The target is a DUF222 domain-containing protein from Mycolicibacterium thermoresistibile.

Target sequence: MDSNISGPEPSGAPSARAQWAAVLDELEAAEAALLRAPVHSLSGPQLLELIRRLEILERRTRAHQQRLLGRLVAESVAGSVAGSVGKALRISPAEAHRRITEARGLAS

Starting binder: SEREALRELFLRTLNIYVSVLKMSPGVSPETVEEAERLAKEAETDPEAAEKLVDIIAKAILSPGQAERLRRSFEEIFLA

Predicted complex (target, then binder):
């Protein structure tokens, strides 16, 4: 189905969907590498820098997720979105509702 | 600008890898300093981004990971 993203047709630049998937895969790989970094040899200042960088990464990832959620909400019938979001993200229905409400506020 | 957003995310990937380099005991301080300089320059200079990809690939990536990262760079910056 999607195994031929950069395949025979169209031959040329990958689709926007394929480019986004590739970039997000690389970001996830880098995040995994960061989380696996050896911490036992870090100095106190190095540990603090790692904590700061993880905080920044989390905030940026959440902001991007909120933008995507806002788009999903705008494209969907309101009553069914919270259930789908809760299952996909493995969070409680209450948390899903809170995120959806926040995303609607940011969309304005 | 979709391409600008993709480039921004790719540069974030590189900056995360610079953090990994700083924590890697086998990476010299000189290599880390060069990587940090290149990361700042990469915001406006694709050649700096390319050099940074090479440093990351050689220092901390497997051949498969390196090939994938280089290919993504080429598609986003050199296409």
């Amino acid at each position: 189905m999607d195994s031929n993203i950069s395949g025979p047709e169209p031959s040329g630049a990958p689709s926007a969907r394929a480019q986004w998937a590739a970039v997000l895969d690389e970001l996830e790989a880098a995040e995994a590498a960061l989380l696996r970094a050896p911490v036992h040899s870090l100095s106190g200042p190095q540990l603090l820098e790692l904590i700061r960088r993880l905080e920044i990464l989390e905030r940026r990832t959440r902001a991007h997720q909120q933008r995507l959620l806002g788009r999903l909400v705008a494209e969907s019938v309101a009553g069914s979105v919270a259930g789908s979001v809760g299952k996909a993200l493995r969070i409680s229905p209450a948390e899903a509702h809170r995120r959806i409400t926040e995303a609607r506020g940011l969309a304005s | 600008s979709e391409r600008e957003a993709l480039r921004e995310l790719f540069l974030r990937t590189l900056n995360i890898y610079v953090s990994v380099l700083k924590m890697s005991p086998g990476v010299s301080p000189e290599t880390v300093e060069e990587a940090e300089r290149l990361a700042k320059e990469a915001e406006t200079d694709p050649e700096a981004a390319e050099k940074l990809v090479d440093i990351i690939a050689k220092a901390i990536l497997s051949p498969g990971q390196a090939e994938r990262l280089r290919r993504s760079f080429e598609e986003i910056f050199l296409a």

All structures and binding effects here are computed, and none has been tested by experiment.

Problem: What does Ser72→Thr do in the binder's fourth helix?

Solution: Predicted affinity increases. Ser72 only grazes the target's Ala22 and Glu26, whereas threonine rests against both and also reaches Val23. Its extra methyl group probably fills a small gap between the helices. This mutant becomes the parent, the design on which new swaps are made and against which they are judged.

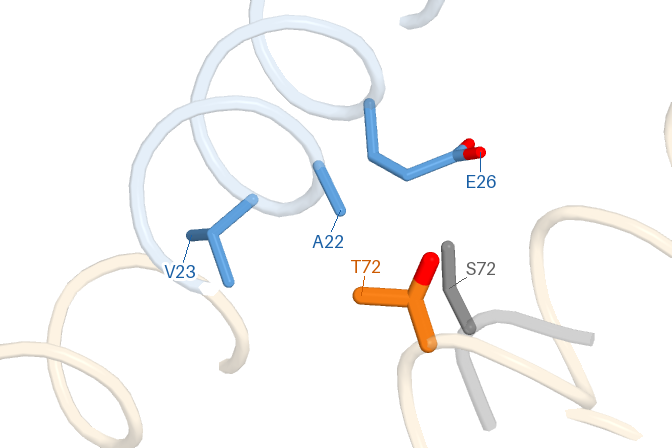
Ser72→Thr beside target Ala22, Val23 and Glu26, with the old side chain in gray, the new one in orange and target residues in blue. In every panel, a dashed line is a polar contact in that particular model; only those that persist from model to model count as bonds in the text.

Problem: How does the binder fare with Leu9→Trp, Arg12→Ile and Ile16→Lys in its first helix, plus Leu69→Phe in its fourth?

Solution: The mutant is predicted to bind better and becomes the parent. Leu9 lies against target Trp20 and Val23; the larger tryptophan keeps Trp20 and trades Val23 for Leu27, Thr61 and His64. Ile12 stays against target Arg60 without arginine's like charge, and adds His64. Lys16 turns a simple contact with target Glu31 into a salt bridge, while Phe69 meets target Glu26 as leucine does. Fuller packing and better matched charges are plausible reasons, but no single swap can take the credit.

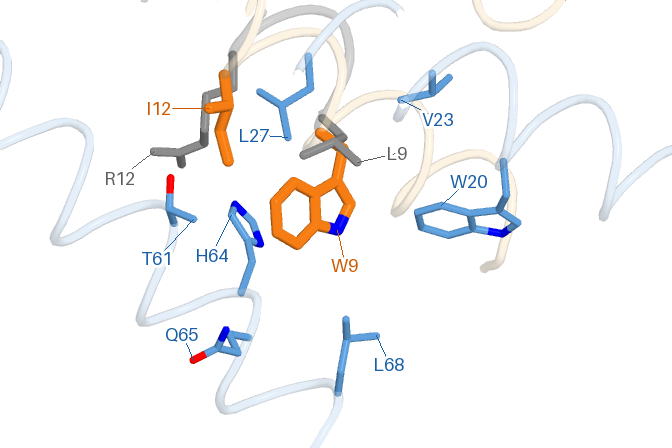
Leu9→Trp and Arg12→Ile, with target residues including Trp20, Leu27, Thr61 and His64.

Problem: What happens with Tyr17→Arg in the binder's first helix?

Solution: Predicted binding is much weaker, so the parent stays. Tyr17 covers the target's small Ala30, and a flexible, charged side chain may replace that ring poorly in this parent. The mutant cannot be placed reliably on the target, however, so its contacts are unknown.

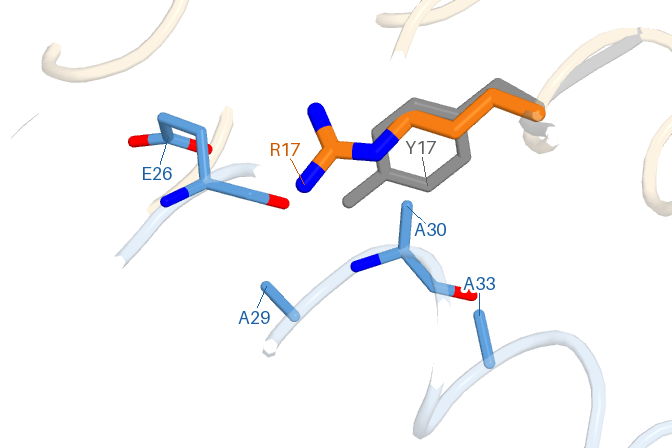
Tyr17→Arg laid onto the parent's pose, near target Glu26, Ala29, Ala30 and Ala33.

Problem: What comes of pairing Arg3→Lys, near the start of the binder, with Thr72→Arg?

Solution: The pair is computed to be unfavorable and is dropped. Either side chain at position 3 only brushes target Gln19. Arg72 still meets target Ala22 and Glu26 but loses Val23. This suggests that compact threonine fits the spot better, though the two swaps are not tested separately.

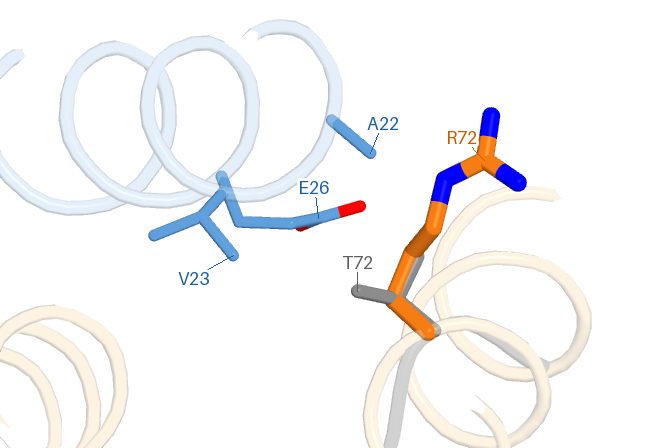
Thr72→Arg with target Ala22, Val23 and Glu26.

Problem: How does Glu43→Lys, a charge reversal in the binder's second helix, play out?

Solution: Predicted affinity decreases sharply, and Glu43 is retained. The glutamate forms a salt bridge with target Arg60, while lysine finds no lasting partner. Binder Asn15 also loses touch with target Leu57. The likely cost is replacing an attraction to Arg60 with a charge that it repels.

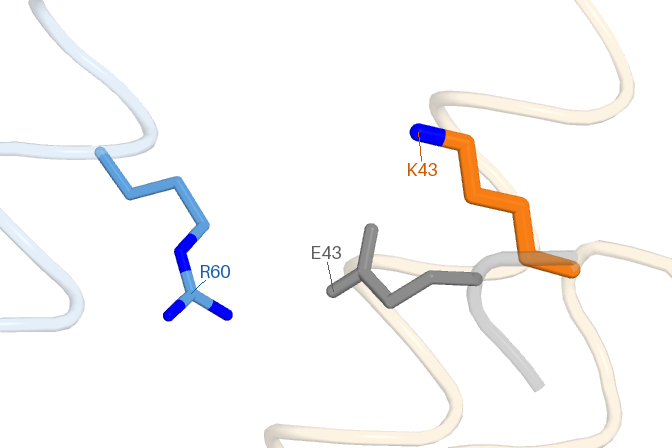
Glu43→Lys with target Arg60.

Problem: What is the effect of Leu6→Thr in the binder's first helix?

Solution: This mutant is predicted to bind far worse and is set aside. Leu6 nestles against target Gln19, Trp20 and Val23. Threonine is shorter and more polar, so it probably cannot cover this largely hydrophobic patch, although there is no dependable model of the bound mutant to confirm it.

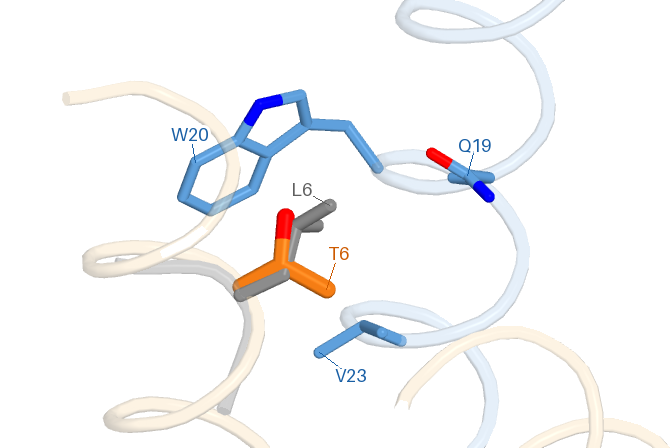
Leu6→Thr overlaid on the parent's pose, with target Gln19, Trp20 and Val23.

Problem: What if the first helix takes Glu2→Asp and Ile12→Met together?

Solution: Predicted binding is far weaker, and neither swap is kept. In the parent, Glu2 hydrogen bonds to target Trp20, and Ile12 sits against target Arg60 and His64. Aspartate has less reach and methionine is more flexible, so either could loosen the fit. With the mutant's placement uncertain, the cause stays open.

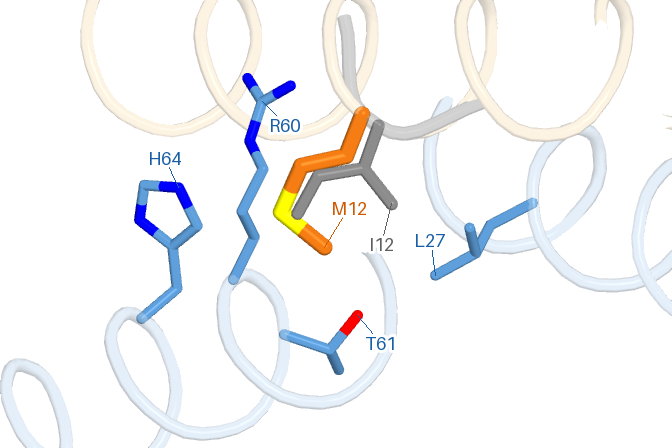
Ile12→Met on the parent's pose, among target Leu27, Arg60, Thr61 and His64.

Problem: How do Glu36→Ser in the binder's second helix and Glu75→His in its fourth affect the design?

Solution: They are computed to be strongly unfavorable together, leaving the parent in place. Glu36 lies near the like charge of target Glu49, and Glu75 hardly reaches target Gln19. The mutant has no convincing bound arrangement, and these contacts do not explain why.

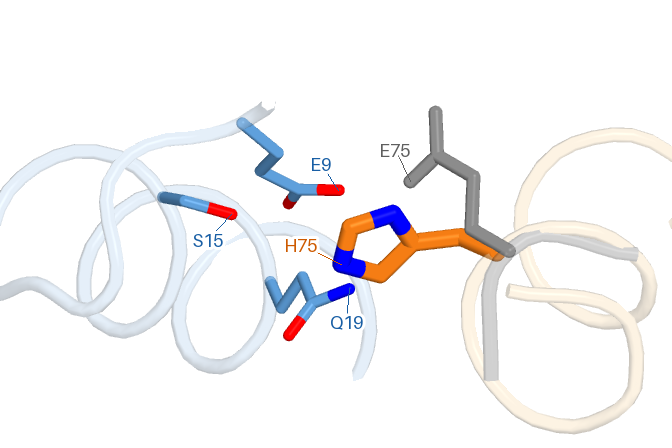
Glu75→His superimposed on the parent's pose, with target Glu9, Ser15 and Gln19.

Problem: What follows from Leu6→Asp, Leu11→Asn and Lys22→Glu in the first helix, with Arg68→Gln in the fourth?

Solution: Predicted affinity decreases greatly, and all four swaps are discarded. Only the parent's contacts can be trusted here. Binder Leu11 and Arg68 make glancing contact with the target, while Lys22 forms a salt bridge with target Glu49 and lies beside Arg53. Reversing that charge would break the bridge, and Asp6 would bring a charge to the target's Trp20 and Val23. The latter is a natural suspect, given the result for Leu6→Thr.

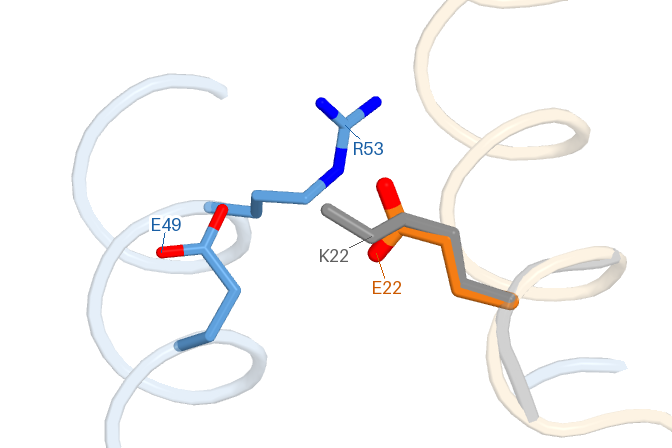
Lys22→Glu laid onto the parent's pose, near target Glu49 and Arg53.

Problem: Where do Arg3→Asn and Glu8→His, both in the first helix, take the binder?

Solution: The mutant is predicted to bind worse and is not carried forward. Glu8 touches target His64 and forms a salt bridge with Arg67, whereas His8 holds no steady contact. Asn3 gives up only a faint touch on target Gln19. Binder Trp9 gains a hydrogen bond to target His64, but binder Ile12 and Asn15 lose packing. The missing salt bridge may well contribute to the decline.

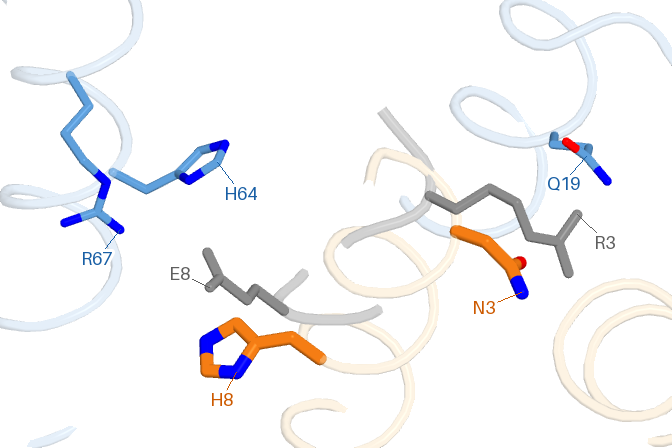
Glu8→His and Arg3→Asn with target Gln19, His64 and Arg67.

Problem: What does Glu75→Val do in the binder's fourth helix?

Solution: Predicted affinity is essentially unchanged, so the parent keeps Glu75. Valine settles against target Pro14 and Gln19, where glutamate only skims Gln19. Extra packing at this edge of the site appears to be worth little.

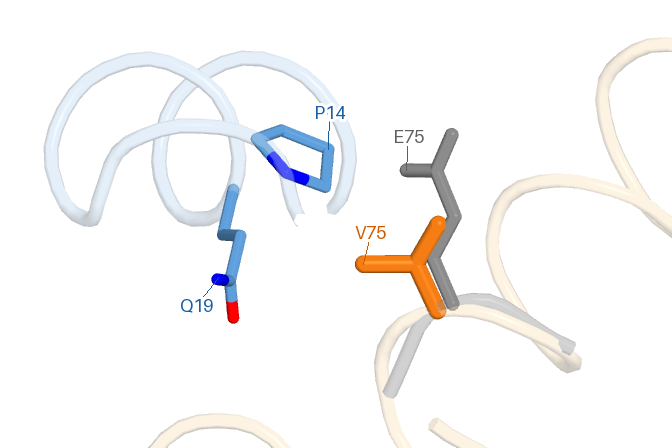
Glu75→Val beside target Pro14 and Gln19.

Problem: How does the binder respond to Tyr17→Gln with Glu36→Arg?

Solution: Predicted binding is much weaker, and the parent stands. The swaps remove the ring over target Ala30 and put a positive charge at a position near target Glu49. That charge looks attractive on paper, yet no reliable complex emerges. Both positions also figure in earlier steep losses, so either swap could be responsible.

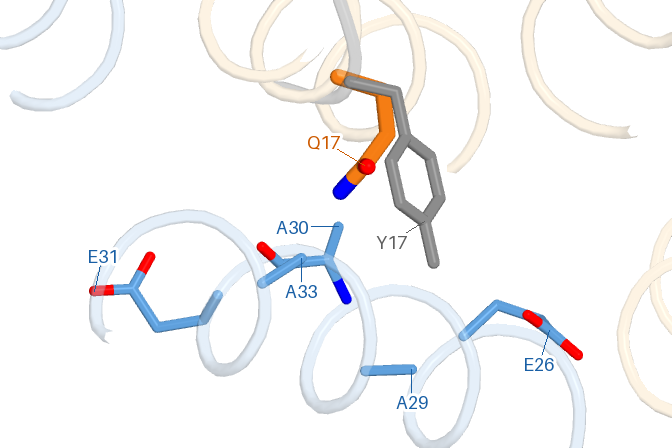
Tyr17→Gln overlaid on the parent's pose, with target residues including Ala29, Ala30 and Ala33.

Problem: What is the combined effect of Thr13→Ile, Lys16→Ile and Ser19→Leu in the first helix and Phe69→Leu in the fourth?

Solution: The mutant is predicted to bind about as well as the parent and is not adopted. Ile13 adds target Val23 to its neighbors Glu26 and Leu27. Leu19 exchanges serine's hydrogen bond to target Arg53 for packing against Arg53 and Leu34, and Leu69 stays on target Glu26. Ile16, however, gives up the salt bridge to target Glu31, and binder Thr72 slips off target Val23. Gains and losses may simply cancel.

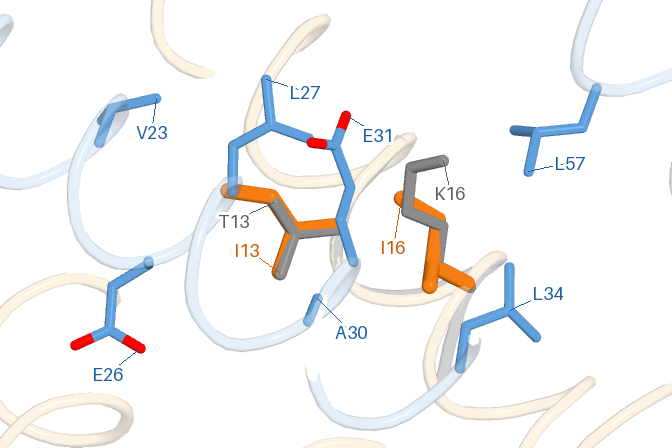
Lys16→Ile and Thr13→Ile, with target residues including Val23, Leu27, Glu31 and Leu57.

Problem: What happens when the binder takes Tyr17→Arg and Ser19→Leu together?

Solution: Predicted affinity increases, making this mutant the parent. Arg17 lies on target Ala30, as tyrosine does. Leu19 replaces the hydrogen bond to target Arg53 with packing against Arg53 and Leu54, while binder Lys22 loses its salt bridge to target Glu49.

Tyr17→Arg alone is computed to be strongly unfavorable on the same parent, so Leu19 makes the difference between those two mutants. Its hydrophobic contact may anchor the helix well enough to accommodate arginine. Whether Arg17 adds anything is unknown, because Ser19→Leu is not tried alone.

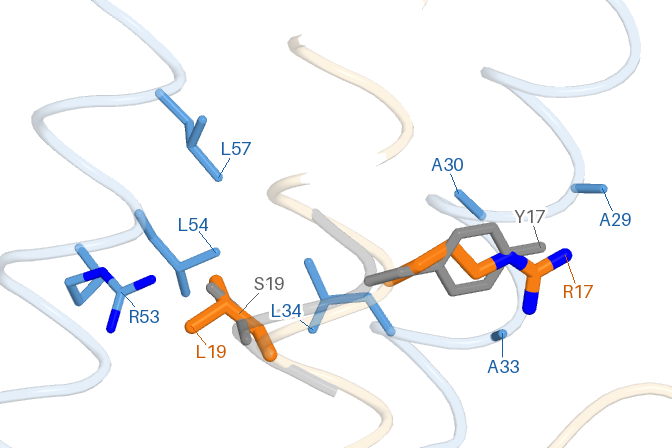
Ser19→Leu and Tyr17→Arg, with target residues including Ala30, Leu34, Arg53 and Leu54.

Problem: What does Thr13→Val do in the binder's first helix?

Solution: Predicted binding holds level, and Thr13 stays. The two side chains have nearly the same shape, and both lie against target Glu26 and Leu27. Binder Leu19 also picks up target Leu34. Threonine's hydroxyl seems dispensable here.

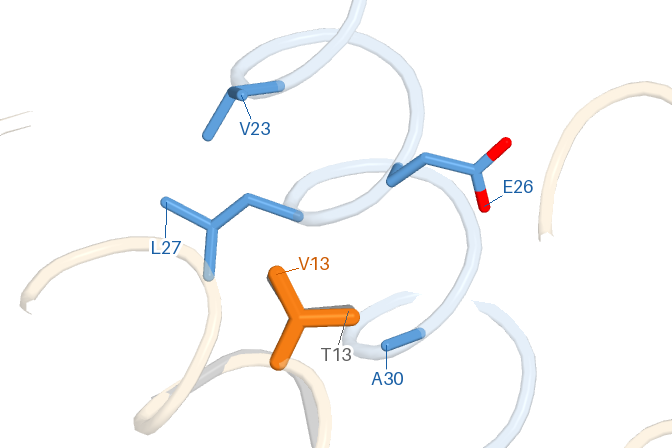
Thr13→Val with target Val23, Glu26, Leu27 and Ala30.

Problem: How does the binder fare with Glu8→Trp and Phe69→Arg?

Solution: The combination is computed to be highly unfavorable and is rejected. In this parent, Glu8 forms a salt bridge with target Arg60 and touches His64; tryptophan contacts both but has no charge to offer. Binder Arg69 and Arg17 gain salt bridges to target Glu26, yet binder Leu6, Phe10 and Ile12 lose contact with target Val23, Glu26 and His64, respectively. The new charge pairs apparently cannot repay the lost bridge and looser packing, though the blame cannot be divided between the swaps.

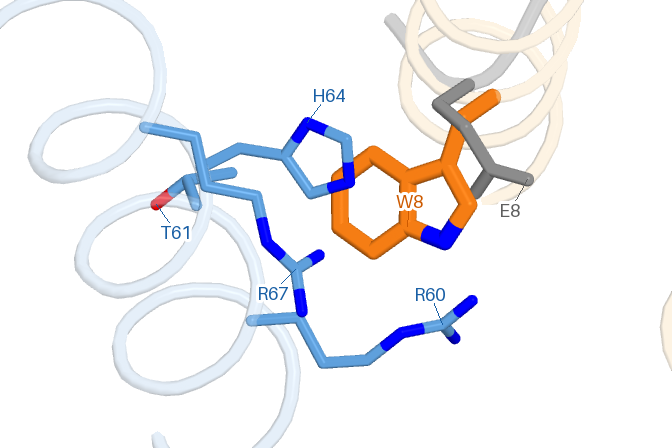
Glu8→Trp with target Arg60, Thr61, His64 and Arg67.

The best design overall carries Leu9→Trp, Arg12→Ile, Ile16→Lys, Tyr17→Arg, Ser19→Leu, Leu69→Phe and Ser72→Thr. It is predicted to bind far better than the starting binder, and its interface is modeled with confidence.

Final binder: SEREALREWFLITLNKRVLVLKMSPGVSPETVEEAERLAKEAETDPEAAEKLVDIIAKAILSPGQAERFRRTFEEIFLA

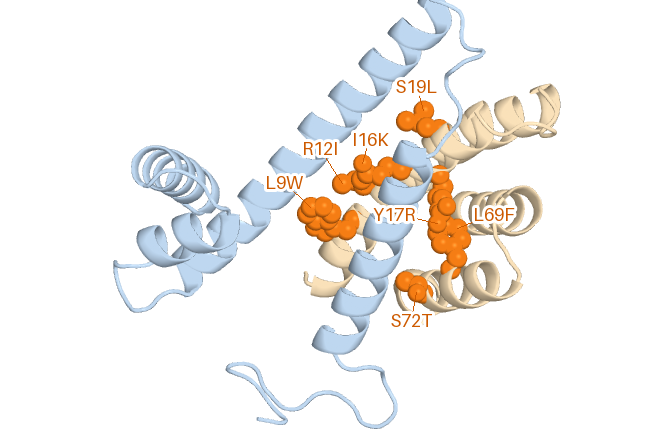
The final complex, with the target in pale blue, the binder in pale orange and side chains that differ from the start as orange spheres.

Against this target, the predictions favor a largely hydrophobic face along the binder's first helix. Leu6 covers target Trp20 and Val23, a large aromatic at position 9 spans target Trp20, Leu27 and His64, and an uncharged, branched residue at 12 sits beside target Arg60. Farther along, binder Leu19, Val20 and Met23 meet target Leu54, Leu34 and Leu50. Position 13 accepts threonine or valine, and on the fourth helix a compact threonine at 72 reaches target Val23.

Around that face, the favored designs match the target's charges, with glutamates at binder positions 8 and 43 near target Arg60 and lysine at 16 facing target Glu31. Of these, Glu43 has the most direct support. The predictions argue against a small polar residue at 6, a positive charge at 43, and arginine at 17 without leucine at 19. More tentatively, since the evidence comes from combined swaps, they also discourage replacing binder Glu8 or Glu36, or putting a long, charged side chain at 72.